Side-chain substitutions in a minibinder against a Sesamum latifolium Gag-pol polyprotein

A protein surface that mixes aromatic rings with long, positively charged side chains poses a double problem for a binder. Burying the rings calls for hydrocarbon of a matching shape, while the neighbouring arginines and lysines must keep their water or find polar partners in its place. The target here, a sequence from the Gag-pol polyprotein of Sesamum latifolium that may represent a single domain, presented such a surface, most of it helical. All the structures and binding outcomes described below came from computation, and none was measured.

Target sequence: MKEVYAIPDRHTRYVATKEFFRTKMTEGTSVQEHGVKMLSLVEKLEDLKAGFNNDTYVNVILQSLPPSFDPFIVNFNMNGLEKSINELINMLVQYEAMIKKPVSSVLVGEVSTSKAKGKSVRR

Starting binder sequence: SPAEAERYLRNIIQQAKGYFPYARRLIKAVKDKKLKRAMKRTLKKLTKAVKGRSSYDYILDLFVELILLVASA

The predicted pose of the binder on its target:
Amino acid sequence: MKEVYAIPDRHTRYVATKEFFRTKMTEGTSVQEHGVKMLSLVEKLEDLKAGFNNDTYVNVILQSLPPSFDPFIVNFNMNGLEKSINELINMLVQYEAMIKKPVSSVLVGEVSTSKAKGKSVRR
Amino acid sequence: SPAEAERYLRNIIQQAKGYFPYARRLIKAVKDKKLKRAMKRTLKKLTKAVKGRSSYDYILDLFVELILLVASA
């Protein structure tokens, strides 16, 4: 048995920690599904006694988001928000729904004065 | 994409830099000389990689190694 003398907890913790930091959301995919993935990675780290404090979890999740979320990240950090992971994911889901709607208030400074054609890509 | 890759590199560099003060404090407190030397060596490599903007994967591997060494303290 090749694992008889292994130290699986150290290697397992290394792999899980690396996965947590390197997992990124692909632009255009669901932030809710990404949030579920990140929560599962956090739970894995906690089970392995390799967890971090909440600030670290929040920062890694924010930094895992694609560029379309940059305005959310800037606003979140600028207001010094202190949220749990679940609260953060709920805010991200709401933000995603907002930026997918063709209304003028989607982003600060973004304007869509008319949607007569219903174009989803423009503006 | 090149833009996404650059963004990820900036983010991991920022995360590593934010960890340095904590890592330095724990290194000073460590009594086990073998562990202390490993922590110092890894922090030195990571600091150099961050300053030189080495590849994302190299910086991440060093960062995770340092995190686990610190957790062993």

The binder, 73 residues long, met the target with its first and third helices. The first lay against target Lys24, Gln63 and the stretch from Leu65 to Asp70, while the third ran along the target helix bearing Arg13, Tyr14, Thr17, Lys18, Phe21 and Arg22. Each variant carried one substitution and was compared with the incumbent, meaning the best design up to that point.

The first variant carried Leu68Phe, in the binder's third helix, where the leucine had rested against target Arg13 and Tyr14. Predicted affinity was lower, and the starting design remained the incumbent. No reliable binding arrangement emerged for the variant, so its contacts could not be described. A rigid phenyl ring may have been harder to fit against these residues than the smaller, more adaptable leucine.

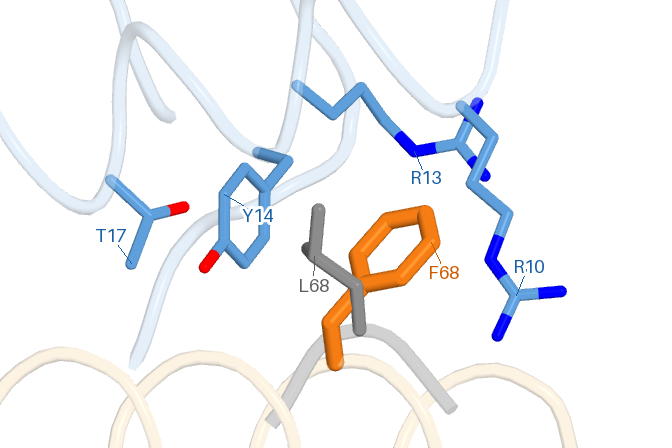
Binder substitution Leu68Phe is shown near target Arg10, Arg13, Tyr14 and Thr17, with the old side chain in gray, the new one in orange and the target residues in blue. The close-ups each come from a single predicted structure, whose polar contacts are dashed; a bond that most other predictions lack is treated as absent in the text.

Leu69Glu altered the adjacent binder residue, which had only grazed target Arg10. The modelled interaction became much stronger, and this variant became the incumbent. The glutamate also did no more than graze Arg10, so direct contacts did not explain the gain. One possibility is that a negative charge suited this basic end of the site even at a distance, since electrostatic attraction does not require side chains to touch.

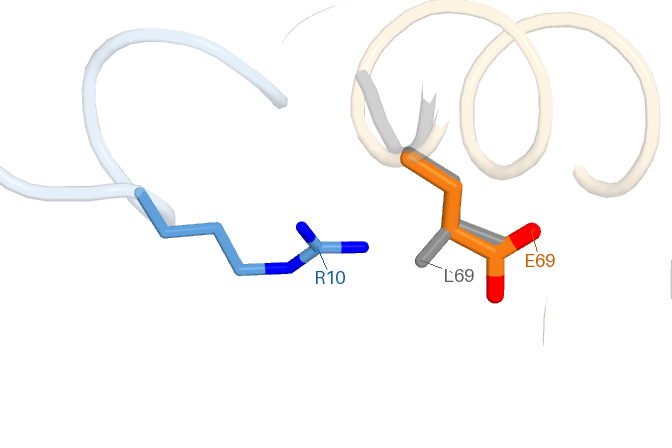
Binder substitution Leu69Glu is shown with target Arg10.

In the binder's first helix, Asn11Ser shortened a residue that had lain against target Gln63 and hydrogen-bonded to its backbone. Predicted affinity was essentially unchanged, and the incumbent was retained. Serine gave up the packing but preserved the hydrogen bond. Its hydroxyl, like the amide of asparagine, can donate a hydrogen bond, which suggested that this ability mattered more than side-chain size.

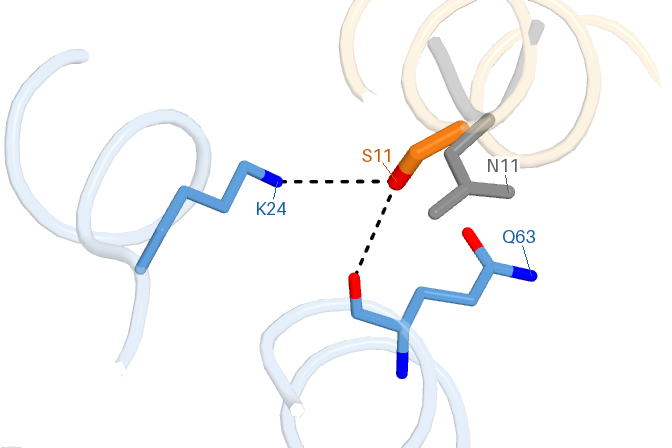
Binder substitution Asn11Ser is shown with target Lys24 and Gln63.

Farther along that helix, Gly18Val added a side chain where the binder had made no consistent contact with the target. The variant was a much poorer predicted binder and was discarded. Valine made no consistent contact either, leaving the loss unexplained by the interface. Its branched side chain may have crowded the binder's own fold at a position where glycine took up almost no room.

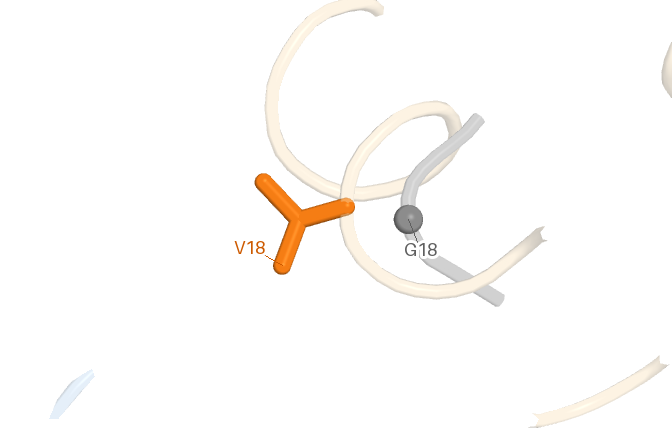
Binder position 18 is shown with the Gly18Val substitution, no target residue being close enough to draw.

Ile67Val removed one carbon from a third-helix residue that had packed against target Thr17, Phe21 and Phe52. This was predicted to destabilize the complex severely. Valine reached only Phe52, and elsewhere binder Gln15 lost both its hydrogen bond and its packing with target Gln63. The full length of isoleucine was probably needed to span this largely nonpolar patch, and shortening it may have shifted the seating of the first helix too.

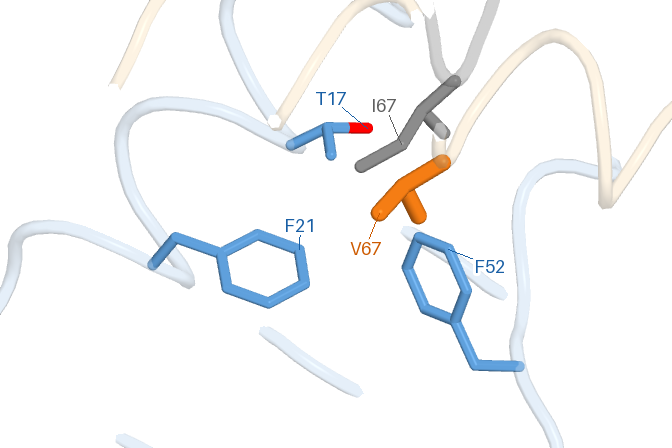
Binder substitution Ile67Val is shown with target Thr17, Phe21 and Phe52.

Asn11Asp returned to the binder asparagine that packed on target Gln63 and bonded to its backbone, this time exchanging the amide for a carboxylate. The variant came out far behind in the prediction. Aspartate scarcely met Gln63, the hydrogen bond disappeared, and binder Arg7 also lost its bond to the backbone of target Leu65. Although nearly identical to asparagine in shape, ionized aspartate has no side-chain hydrogen to donate. Together with the serine result, this pointed to a need for a donor, probably facing a backbone carbonyl.

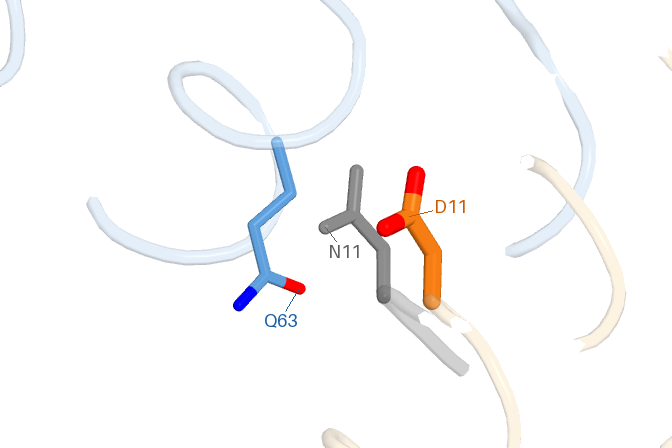
Binder substitution Asn11Asp is shown with target Gln63.

Glu69Gly stripped away the side chain introduced earlier, which had made only glancing contact with target Arg10. Predicted affinity was much lower, so the incumbent kept its glutamate. The model could not place the variant on the target with confidence. Glycine both removes the charge and favors a helix poorly, and either effect could have contributed. The better showing of glutamate over leucine, itself a good helix former, suggested that helix stability was only part of the explanation.

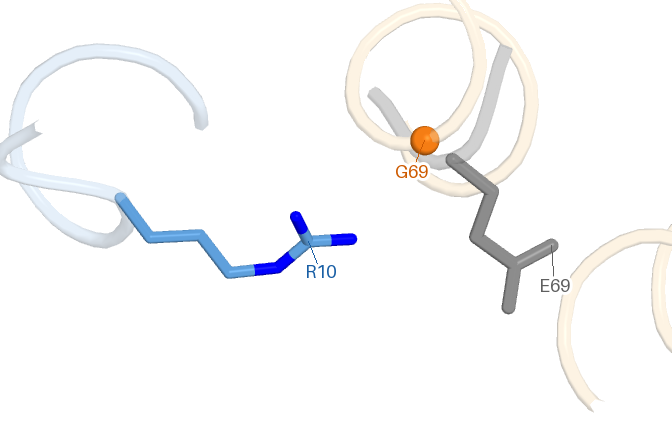
Binder substitution Glu69Gly is shown with target Arg10.

Val64Tyr put an aromatic ring in the middle of the binder's third helix, where valine had nestled among target Tyr14, Thr17 and Lys18. The modelled interaction became much weaker, and no dependable structure of the complex was obtained. Tyrosine was plausibly too large for a position where the binder and target helices approached each other closely.

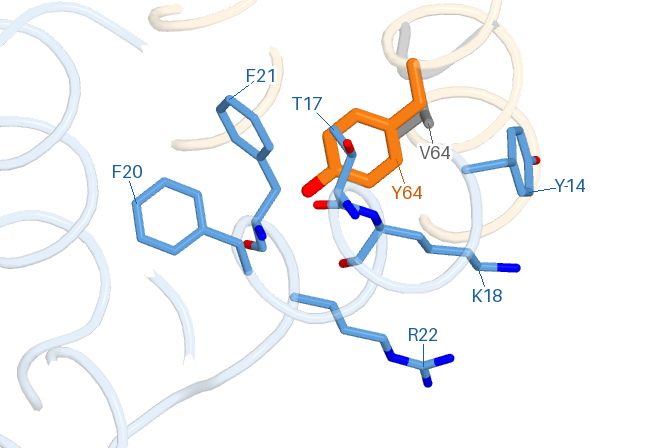
The Val64Tyr variant is laid onto the earlier design's pose, with target Tyr14, Thr17, Lys18, Phe20, Phe21 and Arg22 drawn.

Near the binder's C terminus, Ser72Asp replaced a serine that had just brushed target Arg10. The substitution was predicted to stabilize the complex, and the variant, now carrying both Glu69 and Asp72, became the incumbent. The aspartate formed salt bridges with target Arg10 and Arg13, and binder Leu68 gained packing against target Thr17. A carboxylate within reach of these arginines probably anchored the end of the helix as a neutral hydroxyl could not.

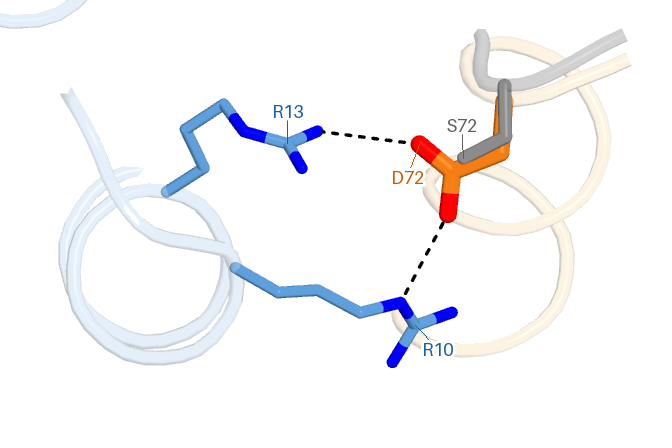
Binder substitution Ser72Asp is shown with target Arg10 and Arg13.

Val64Ile added a single carbon to the binder valine that sat against target Tyr14, Thr17 and Lys18. Predicted affinity fell sharply. Isoleucine touched the same residues, but the surrounding interface rearranged. Binder Asp57 gained a salt bridge with target Arg22, and binder Leu60 moved from target Lys18 to Phe21. Meanwhile binder Asn11 lost its bond to the target Gln63 backbone, and binder Ile67 lost target Thr17. As with tyrosine, the likely fault was excess volume, with even a small addition enough to displace contacts some distance away.

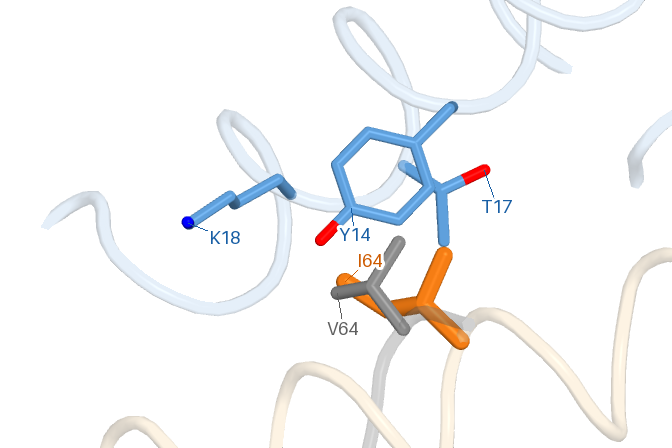
Binder substitution Val64Ile is shown with target Tyr14, Thr17 and Lys18.

Asp61Leu changed a third-helix residue that had formed a salt bridge with target Lys18 and hydrogen-bonded to target Tyr14 through both side chain and backbone. The result was a far poorer predicted binder. Leucine merely packed on Tyr14. Binder Leu60 gained contact with target Phe21, but binder Gln15 lost its hydrogen bond to target Gln63, and binder Leu68 no longer packed on target Thr17. Nonpolar contact apparently could not compensate for depriving the tyrosine and lysine of their polar partner.

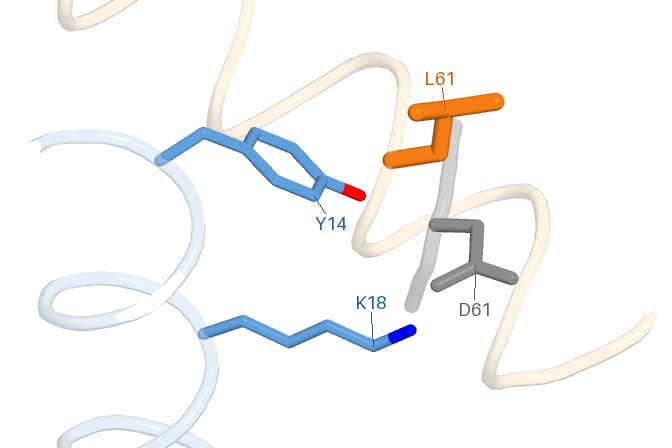
Binder substitution Asp61Leu is shown with target Tyr14 and Lys18.

One helical turn along, Glu65Lys reversed the charge of a binder residue that had been salt-bridged to target Arg10. This variant came out behind in the prediction. The lysine made only marginal contact with target Tyr14. Binder Leu60 gained packing on target Phe21, while binder Asn11 lost its bond to the target Gln63 backbone and binder Ile67 and Leu68 both lost target Thr17. Exchanging an attractive charge for a repulsive one near Arg10 was the likely cause.

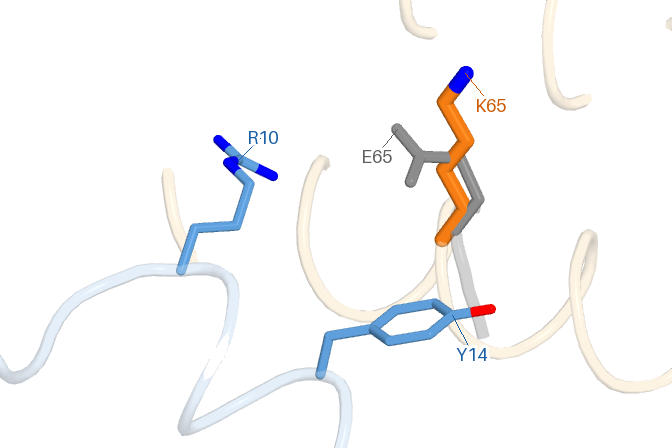
Binder substitution Glu65Lys is shown with target Arg10 and Tyr14.

Asp61Phe placed a phenyl ring where the binder's aspartate had hydrogen-bonded to target Tyr14 and paired with target Lys18. It was predicted to destabilize the complex greatly. Like leucine, phenylalanine packed on Tyr14 without replacing the polar interactions. Binder Leu60 exchanged target Lys18 for Phe21, and binder Ile67 and Leu68 lost their hold on target Thr17. The similar outcomes with aliphatic and aromatic replacements supported the inference that this position depended on the carboxylate.

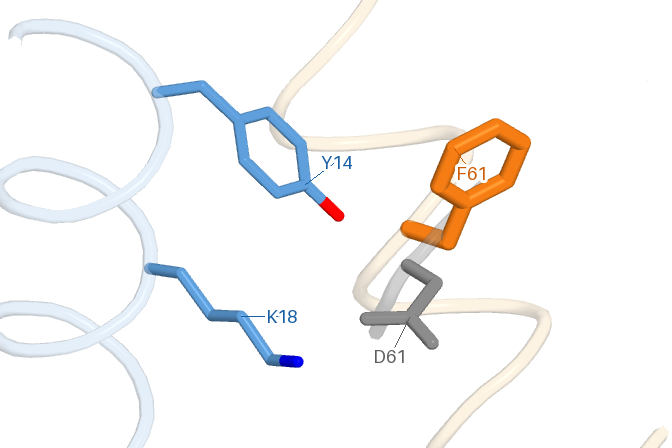
Binder substitution Asp61Phe is shown with target Tyr14 and Lys18.

The neighbouring binder residue was changed in Leu60Phe, where leucine had lain against target Lys18 and Arg22. The modelled interaction weakened greatly, and the variant's position on the target was too uncertain for contacts to be assigned. Leucine can fit along the hydrocarbon stems of lysine and arginine, whereas a broad, flat ring may not have found room there.

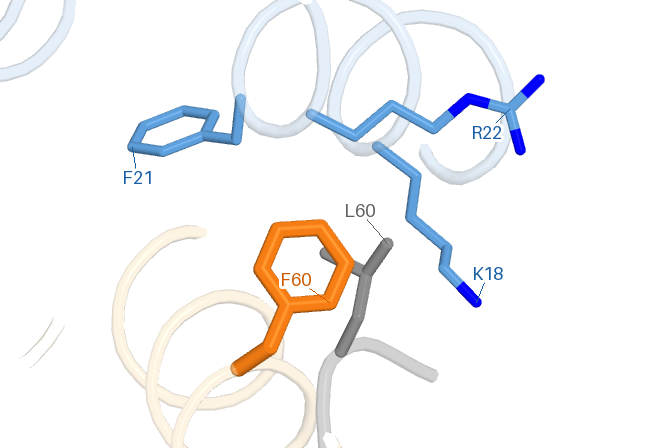
Binder substitution Leu60Phe is shown with target Lys18, Phe21 and Arg22.

Back in the first helix, Tyr8Gln replaced a binder ring that had leaned on Lys24, in a target loop. The variant came out about level in the prediction and did not displace the incumbent. Glutamine packed on Lys24 as well, suggesting that this contact did not require an aromatic side chain.

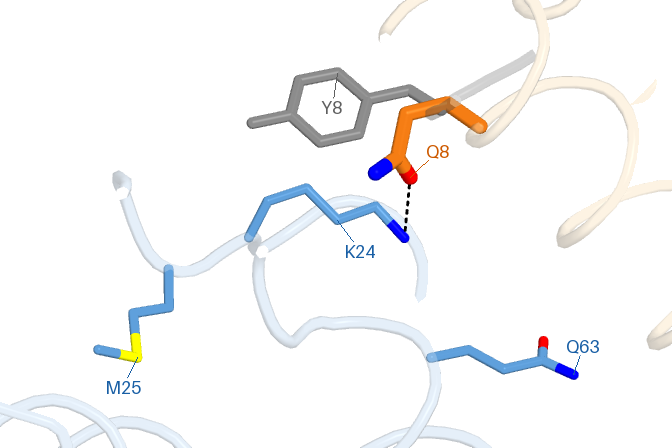
Binder substitution Tyr8Gln is shown with target Lys24, Met25 and Gln63.

Phe63Tyr added a hydroxyl to the third-helix ring that had packed against target Phe21. Predicted affinity was lower, and the incumbent stood. Tyrosine still packed on Phe21, and binder Tyr56 gained a hydrogen bond to target Lys24. Binder Glu4 gained contact with target Pro67 but came close to the like-charged target Glu27. Binder Asn11 lost its bond to the target Gln63 backbone, and binder Ile67 lost target Thr17. Accommodating the hydroxyl may have nudged the binder into a less favorable position.

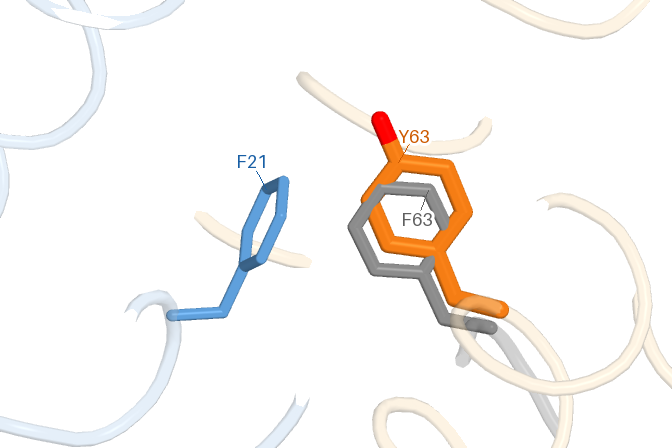
Binder substitution Phe63Tyr is shown with target Phe21.

The best design overall carried Leu69Glu and Ser72Asp. It was a far better predicted binder than the starting design, and its interface was modelled with confidence.

Final binder sequence: SPAEAERYLRNIIQQAKGYFPYARRLIKAVKDKKLKRAMKRTLKKLTKAVKGRSSYDYILDLFVELILEVADA

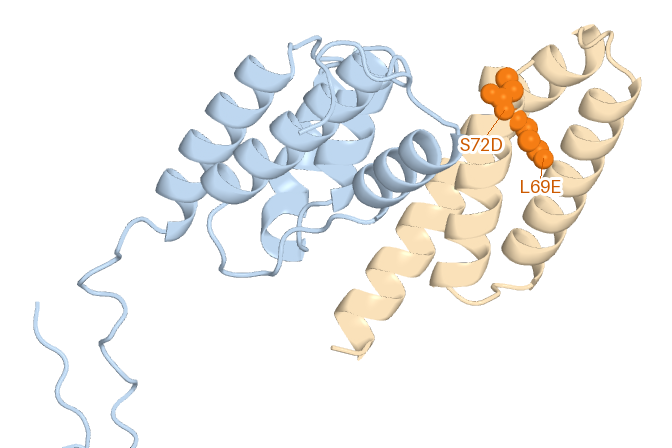
The whole final complex is shown with the target in pale blue, the binder in pale orange and the side chains that differ from the start as orange spheres.

Taken together, the predictions favored a closely fitted nonpolar centre on the binder's third helix. Val64 suited the space among target Tyr14, Thr17 and Lys18, Ile67 spanned target Thr17, Phe21 and Phe52, and Phe63 met target Phe21, with leucines at binder positions 60 and 68 on either side. The changes to avoid were larger side chains at 60, 64 and 68, a shorter one at 67 and an added hydroxyl at 63.

Beside that centre, the predictions favored acidic binder residues facing the target's basic ones: Asp61 for Lys18 and Tyr14, Glu65 for Arg10, Asp72 for Arg10 and Arg13, and Glu69 nearby despite its minimal contact. Hydrophobic replacements at 61, a positive charge at 65 and glycine at 69 were disfavored. On the first helix, they favored a neutral hydrogen-bond donor at 11 for the target Gln63 backbone and glycine over valine at 18, while position 8 accepted tyrosine or glutamine. Binder Arg7 and Gln15 were never varied, but their modelled contacts, with target Leu65 to Pro67 and Asp70 and with target Gln63 respectively, completed the favored interface.